Scientist: How does a binder grip a surface where aromatic rings sit among acidic side chains, needing both oily packing and polar partners? That is the problem at this mostly helical site on Phage-Barnase-EndoU-ColicinE5/D-RelE like nuclease 2 domain-containing protein.

The target sequence is: MNVVISKNRVPIRLTDERWVHITEEHSEMAGYYFEILETIENPEVIYKGREGEFIAVKEIEKSKYIVVIYKETSKEDGFVITSFLTKRKKQLERRPKIWEK

The starting minibinder, 93 residues long, is: NERDKRIAKRLQKKLKKAKKELEKESKKDVKTVEKYQRKLKKAAKAGDEKAFRKAQKKLNKIHEKASAAGNKPLAKMARLVFLLALRAWRAHQ

Here is the predicted structure of the unmutated complex.
Amino acid sequence: MNVVISKNRVPIRLTDERWVHITEEHSEMAGYYFEILETIENPEVIYKGREGEFIAVKEIEKSKYIVVIYKETSKEDGFVITSFLTKRKKQLERRPKIWEK
Amino acid sequence: NERDKRIAKRLQKKLKKAKKELEKESKKDVKTVEKYQRKLKKAAKAGDEKAFRKAQKKLNKIHEKASAAGNKPLAKMARLVFLLALRAWRAHQ
Repeated sequence: MNVVISKNRVPIRLTDERWVHITEEHSEMAGYYFEILETIENPEVIYKGREGEFIAVKEIEKSKYIVVIYKETSKEDGFVITSFLTKRKKQLERRPKIWEK
Repeated sequence: NERDKRIAKRLQKKLKKAKKELEKESKKDVKTVEKYQRKLKKAAKAGDEKAFRKAQKKLNKIHEKASAAGNKPLAKMARLVFLLALRAWRAHQ
């Protein structure tokens, strides 16, 4: 399915419309559908965004990180906002760390 | 359900157009992308996640190389094949 359980035990949905949007904005994500879901379920670290969103990060290859930004709207619902690949993790490391492996 | 059918129909129409555009430049590339489309469909029908993810990785390499080379028709066709294949995978879950 297109749902995984977050570290806060909240179901996080990746909708078809959101997936199309992600691949239009970040075409590098086209082959990483499962990795988005896996990063939410088993991240290396989660940062807090400026507007209450969660930023899950996982190294998928040497110096290659998948970043998944998602929101929990209630204890029973959440959704993926966006995702991208980056080689630079430093800017995220300045944000509040709310979970780590 | 009717929403899923509408989205799938829209994606199939876009794929047909993208295939026509790519054929103008490379029938070989069309055949390569269609090979992986068939592998993805077969794996989805069988519920074979290992085979699905293997074919996904191969097509992703094609997509990444096409994007880096500025080959927009190839990148677009590969992306649309991904979108349809994921819908087939989810339907068989």

Colleague: All the structures and binding outcomes we discuss are computed, not measured. Each round makes a substitution in the binder and compares it with the working design, the best one so far.

Scientist: First, N to L at position 60, in helix 3. The asparagine rests on target G31 and hydrogen-bonds to its backbone. Good idea or bad idea for binding?

Colleague: Bad idea; predicted binding drops, so N60 stays. The variant has no reliable pose, but a polar amide plausibly suits this spot beside the target's backbone better than leucine does.

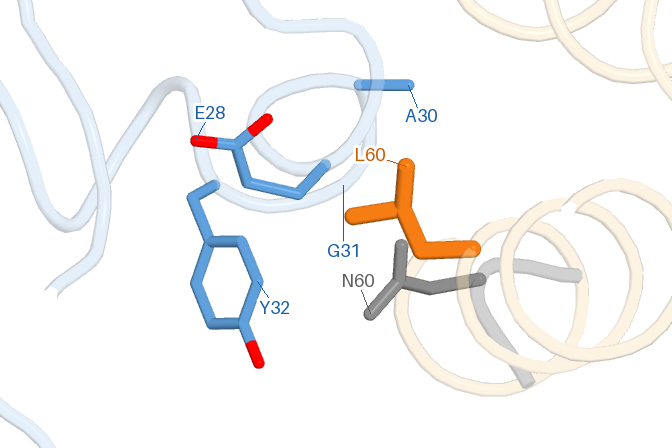
N to L at position 60, overlaid on the earlier pose, with the old side chain gray, the new one orange and target E28, A30, G31 and Y32 blue. Each close-up shows one of several predicted models, with close polar atoms joined by dashes; only those that persist from model to model count as bonds in the text.

Scientist: In helix 4, binder R90 lies against target N2 and forms a salt bridge with D16. Is R to N at position 90 a neutral change?

Colleague: No, it's predicted to be beneficial, and it enters the working design. Asparagine hydrogen-bonds to target N2 and D16, while binder R79 gains contact with target E24. A short amide may fit here better than a long charged chain.

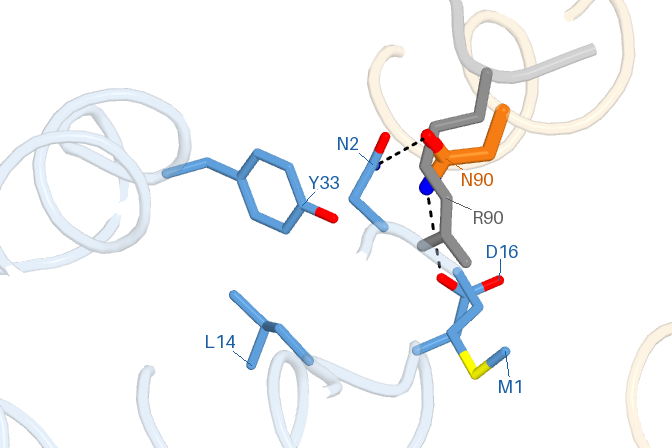
R to N at position 90, beside target N2, D16 and Y33.

Scientist: Binder R53, in helix 3, leans on target F34 and pairs with E38. Would R to L at position 53 be a gain or a loss?

Colleague: A large predicted loss, so R53 stays. The pose is too uncertain to read, but giving up a positive charge beside a glutamate is the likely cost.

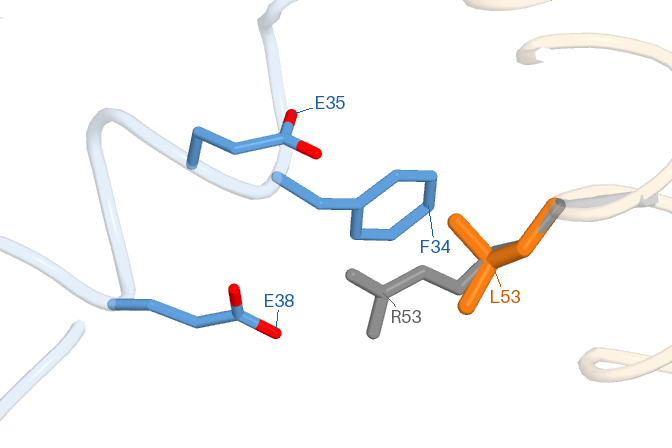
R to L at position 53, overlaid on the earlier pose, near target F34, E35 and E38.

Scientist: L to V at position 83 shortens a helix 4 residue that touches target W19, V20 and T23. Good idea or bad?

Colleague: Good idea; predicted affinity rises sharply, and valine is carried forward. Of those neighbors it keeps only T23. Binder R53 gains a salt bridge to target E35, while binder R79 loses its hydrogen bond to target T23 and its contact with E24. Perhaps leucine crowds the interface and valine lets the helix settle.

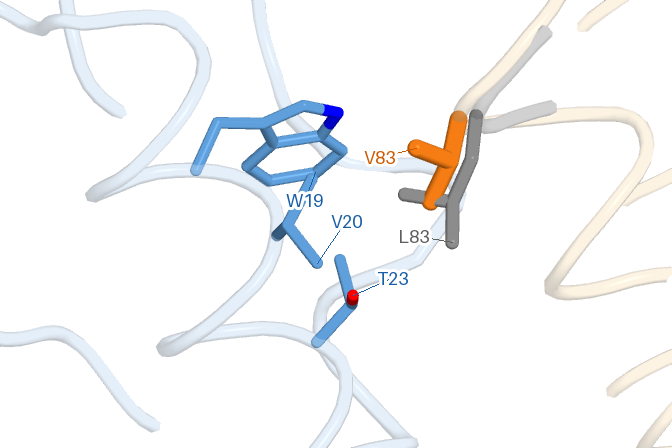
L to V at position 83, with target W19, V20 and T23.

Scientist: Binder S67, in helix 3, has no lasting contact with the target. Is S to R at position 67 neutral?

Colleague: No, modelled binding improves, and we keep it. Arginine hydrogen-bonds to target S27 and lies against E28, although binder R53 loses its bridge to target E35. The longer side chain probably spans a gap that serine cannot.

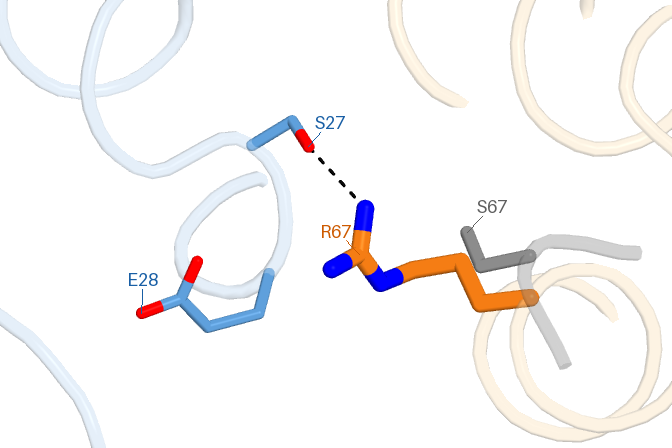
S to R at position 67, near target S27 and E28.

Scientist: On the same helix, E64 packs and hydrogen-bonds with target Y32 and forms a salt bridge with the target's K64. Is E to L at position 64 a gain or a loss?

Colleague: A predicted loss, so glutamate stays. Leucine only grazes target E28 and Y32. Binder H63 picks up contact with E28, which apparently cannot repay the lost polar interactions.

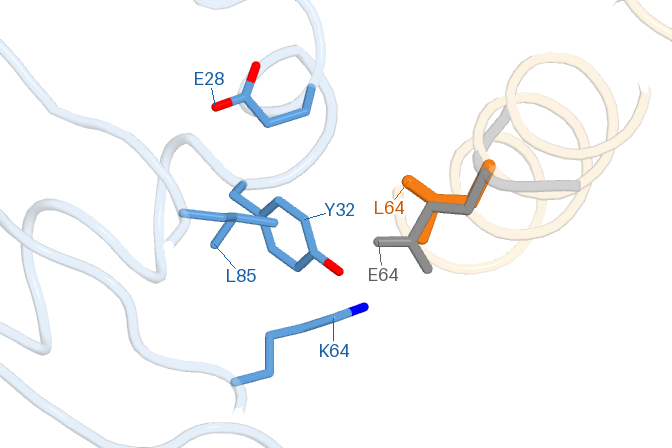
E to L at position 64, with target E28, Y32 and K64.

Scientist: R to L at position 53 comes up again, now in the updated working design. Arginine still meets target F34 and E38. Good idea or bad?

Colleague: Bad idea; computed binding drops steeply, and arginine remains. Leucine still touches target F34, but the salt bridge is gone and binder W89 leaves F34. Binder Q56 gains a hydrogen bond to the backbone of target G31. Oily contact alone seems insufficient at position 53.

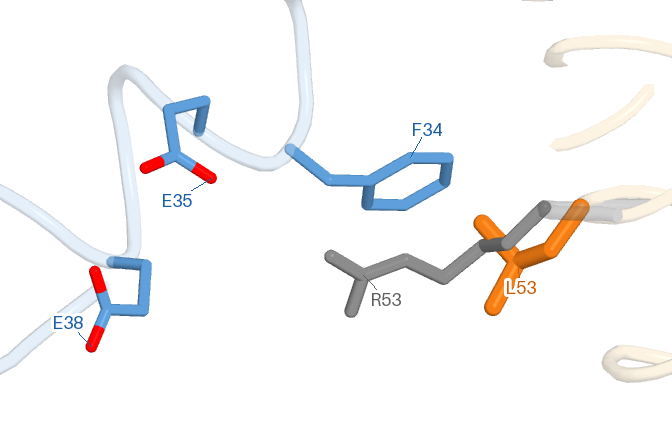
R to L at position 53, beside target F34, E35 and E38.

Scientist: Binder L86, in helix 4, sits against target W19 and Y33. Is L to Y at position 86 neutral as far as binding goes?

Colleague: Yes, about neutral in the prediction, so leucine stays. Tyrosine keeps those partners, reaches target F34 and hydrogen-bonds to the G31 backbone. Binder Q56 and N90 also gain hydrogen bonds, to target G31 and Y33 respectively. The contacts don't explain why nothing improves.

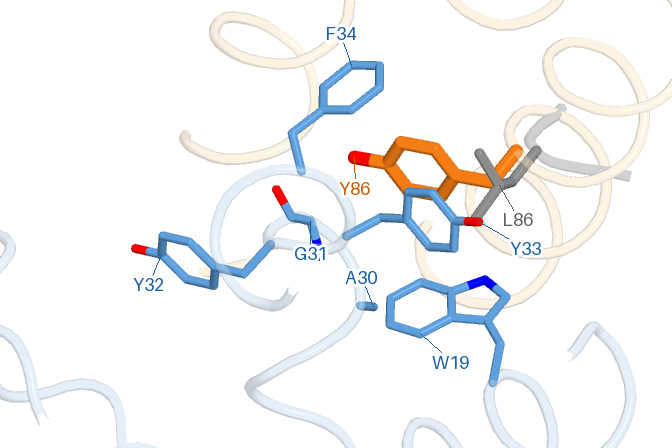
L to Y at position 86, among target W19, G31, Y33 and F34.

Scientist: Would L to I at position 86, replacing that same leucine against W19 and Y33, be a gain or a loss?

Colleague: A predicted gain, and it joins the working design. Isoleucine touches the same rings, while binder R53 regains target E35 and binder N90 hydrogen-bonds to target Y33. Since the side chains are isomers, shape is the likely reason: branching nearer the backbone may seat the helix better.

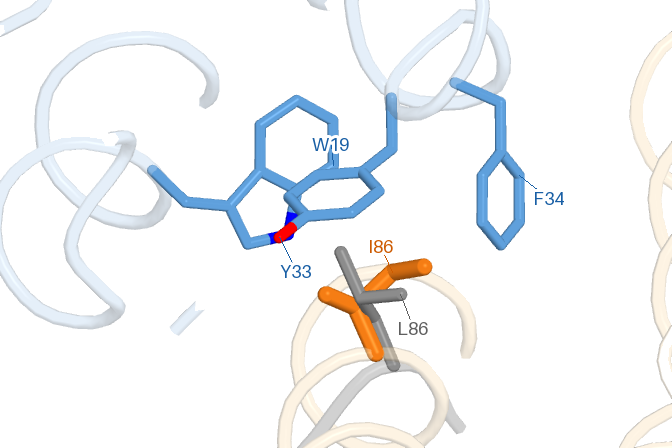
L to I at position 86, with target W19, Y33 and F34.

Scientist: Binder R67 hydrogen-bonds to target S27 and rests on E28. R to K at position 67: good idea or bad?

Colleague: Neither, really. Predicted binding holds steady, and arginine stays. Lysine makes the same contacts, suggesting that either long, positive side chain can serve.

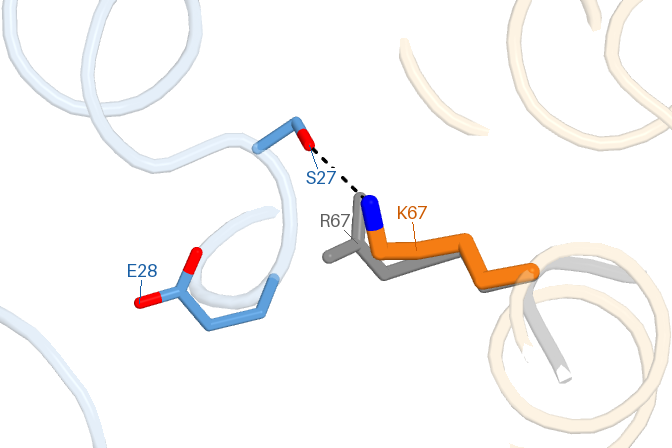
R to K at position 67, beside target S27 and E28.

Scientist: Is I to P at position 86 neutral? The isoleucine is nestled against target W19 and Y33.

Colleague: No, it's predicted to be highly detrimental, so isoleucine stays. Proline still touches both rings, but other contacts shift. Binder R53 loses target E35, binder E64 stops packing against target Y32, and binder D4 nears the like-charged target D16. Binder Q56 trades target F34 for hydrogen bonds to G31 and E35. Proline lacks the backbone NH that a helix relies on, so it probably distorts helix 4.

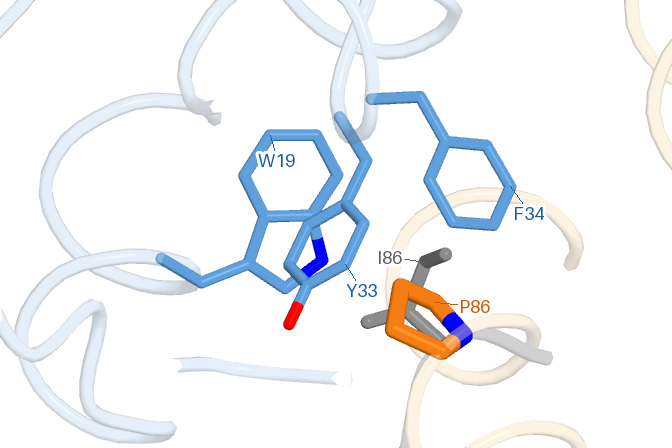
I to P at position 86, near target W19, Y33 and F34.

Scientist: Binder N60 now simply rests on target G31, without the hydrogen bond. In this setting, would N to L at position 60 be a gain or a loss?

Colleague: Again a modelled loss, and asparagine remains. Leucine lies against target Y32 instead, while binder E64 loses its packing there and binder R53 loses target E35. A missing hydrogen bond from position 60 cannot explain both rounds; leucine may also intrude on its neighbors.

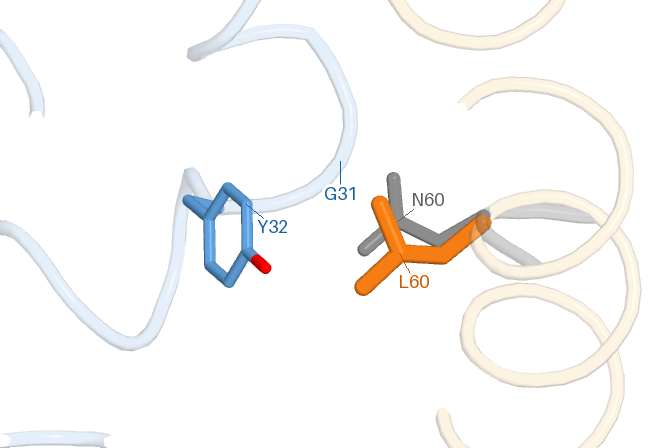
N to L at position 60, with target G31 and Y32.

Scientist: Over in helix 1, binder R3 forms a salt bridge with target E17. R to H at position 3: good idea or bad?

Colleague: Neither. Expected affinity is about the same, and the working design is unchanged. Histidine only brushes E17, which suggests the bridge contributes little.

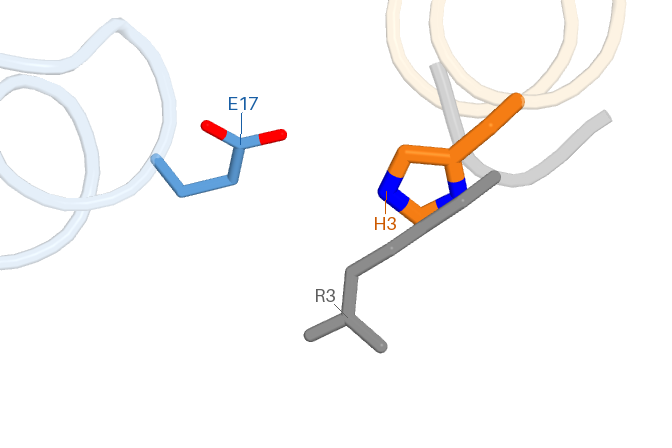
R to H at position 3, beside target E17.

Scientist: Binder F82, in helix 4, covers target A30 and G31. Is F to L at position 82 a neutral change?

Colleague: No, it improves predicted binding and is carried forward. Leucine covers the same residues, and binder I7 now meets target E17 and V20. Meanwhile binder R79 leaves target T23, and binder D4 approaches target D16. Removing the bulky ring may let helix 1 come closer.

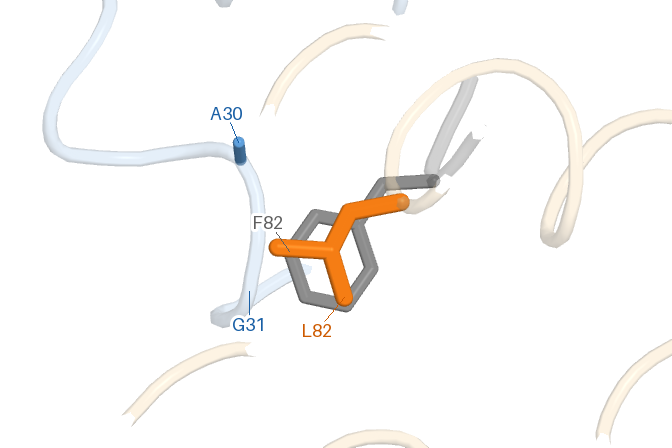
F to L at position 82, with target A30 and G31.

Scientist: That leaves binder D4, in helix 1, near another negative charge, target D16. Would D to N at position 4 be a gain or a loss?

Colleague: Neither one, as computed, so aspartate stays. Asparagine removes the charge and makes only glancing contact with target D16 and E17. Any repulsion is presumably weak, perhaps screened by water.

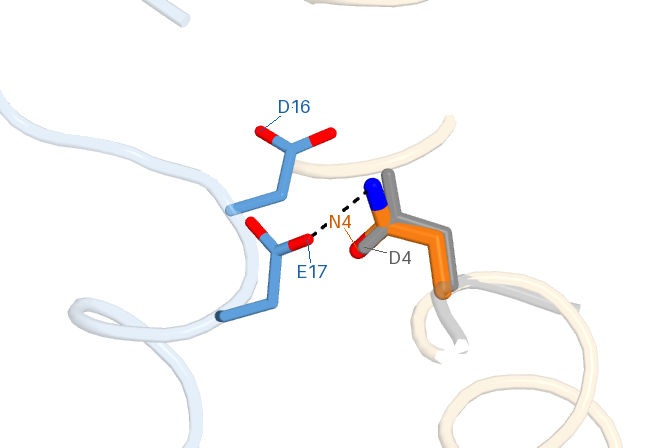
D to N at position 4, near target D16 and E17.

Scientist: R to E at position 3 reverses the charge of the arginine that lies along target E17 and pairs with it. Good idea or bad?

Colleague: Neither, really. Modelled binding holds steady, and arginine stays. Glutamate makes no persistent target contact. As with histidine, the pairing with E17 seems dispensable.

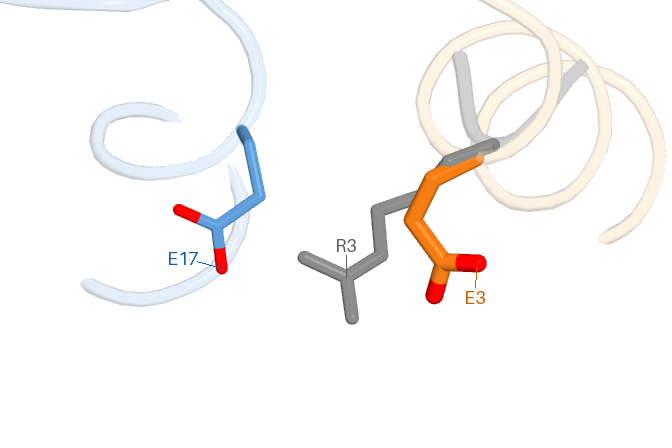
R to E at position 3, with target E17.

Scientist: Which design ranks best overall?

Colleague: The working design carrying R to N at position 90, L to V at 83, S to R at 67, L to I at 86 and F to L at 82. Its predicted binding is far better than the starting design's, and its interface is modelled with confidence.

Its sequence is: NERDKRIAKRLQKKLKKAKKELEKESKKDVKTVEKYQRKLKKAAKAGDEKAFRKAQKKLNKIHEKARAAGNKPLAKMARLVLVLAIRAWNAHQ

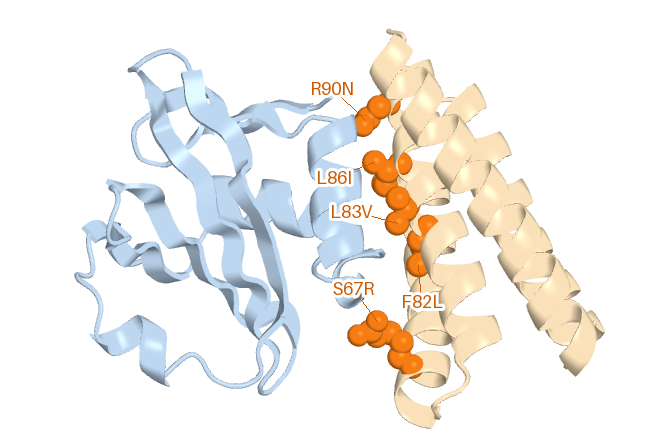
The whole final complex, with the target pale blue, the binder pale orange and side chains that differ from the start as orange spheres.

Scientist: So what does this target want from a binder?

Colleague: On helix 4, the predictions favor modestly sized aliphatic side chains: leucine at 82 over target A30 and G31, valine at 83 against T23 and A30, and isoleucine at 86 against W19 and Y33. They also favor asparagine at 90, hydrogen-bonding to target N2, D16 and Y33.

On helix 3, they favor polar and charged partners: arginine at 53 for target E35 and E38, asparagine at 60 beside G31, glutamate at 64 for Y32 and K64, and arginine or lysine at 67 to reach S27 and E28. Binder F52, Q56 and W89 gather around target F34, though no substitution tests them.

Charge at binder positions 3 and 4 appears to matter little, and extra contacts alone need not raise predicted affinity. The predictions argue against leucine at 53, 60 or 64, the bulkier starting residues at 82 and 83, and proline within the helix at 86.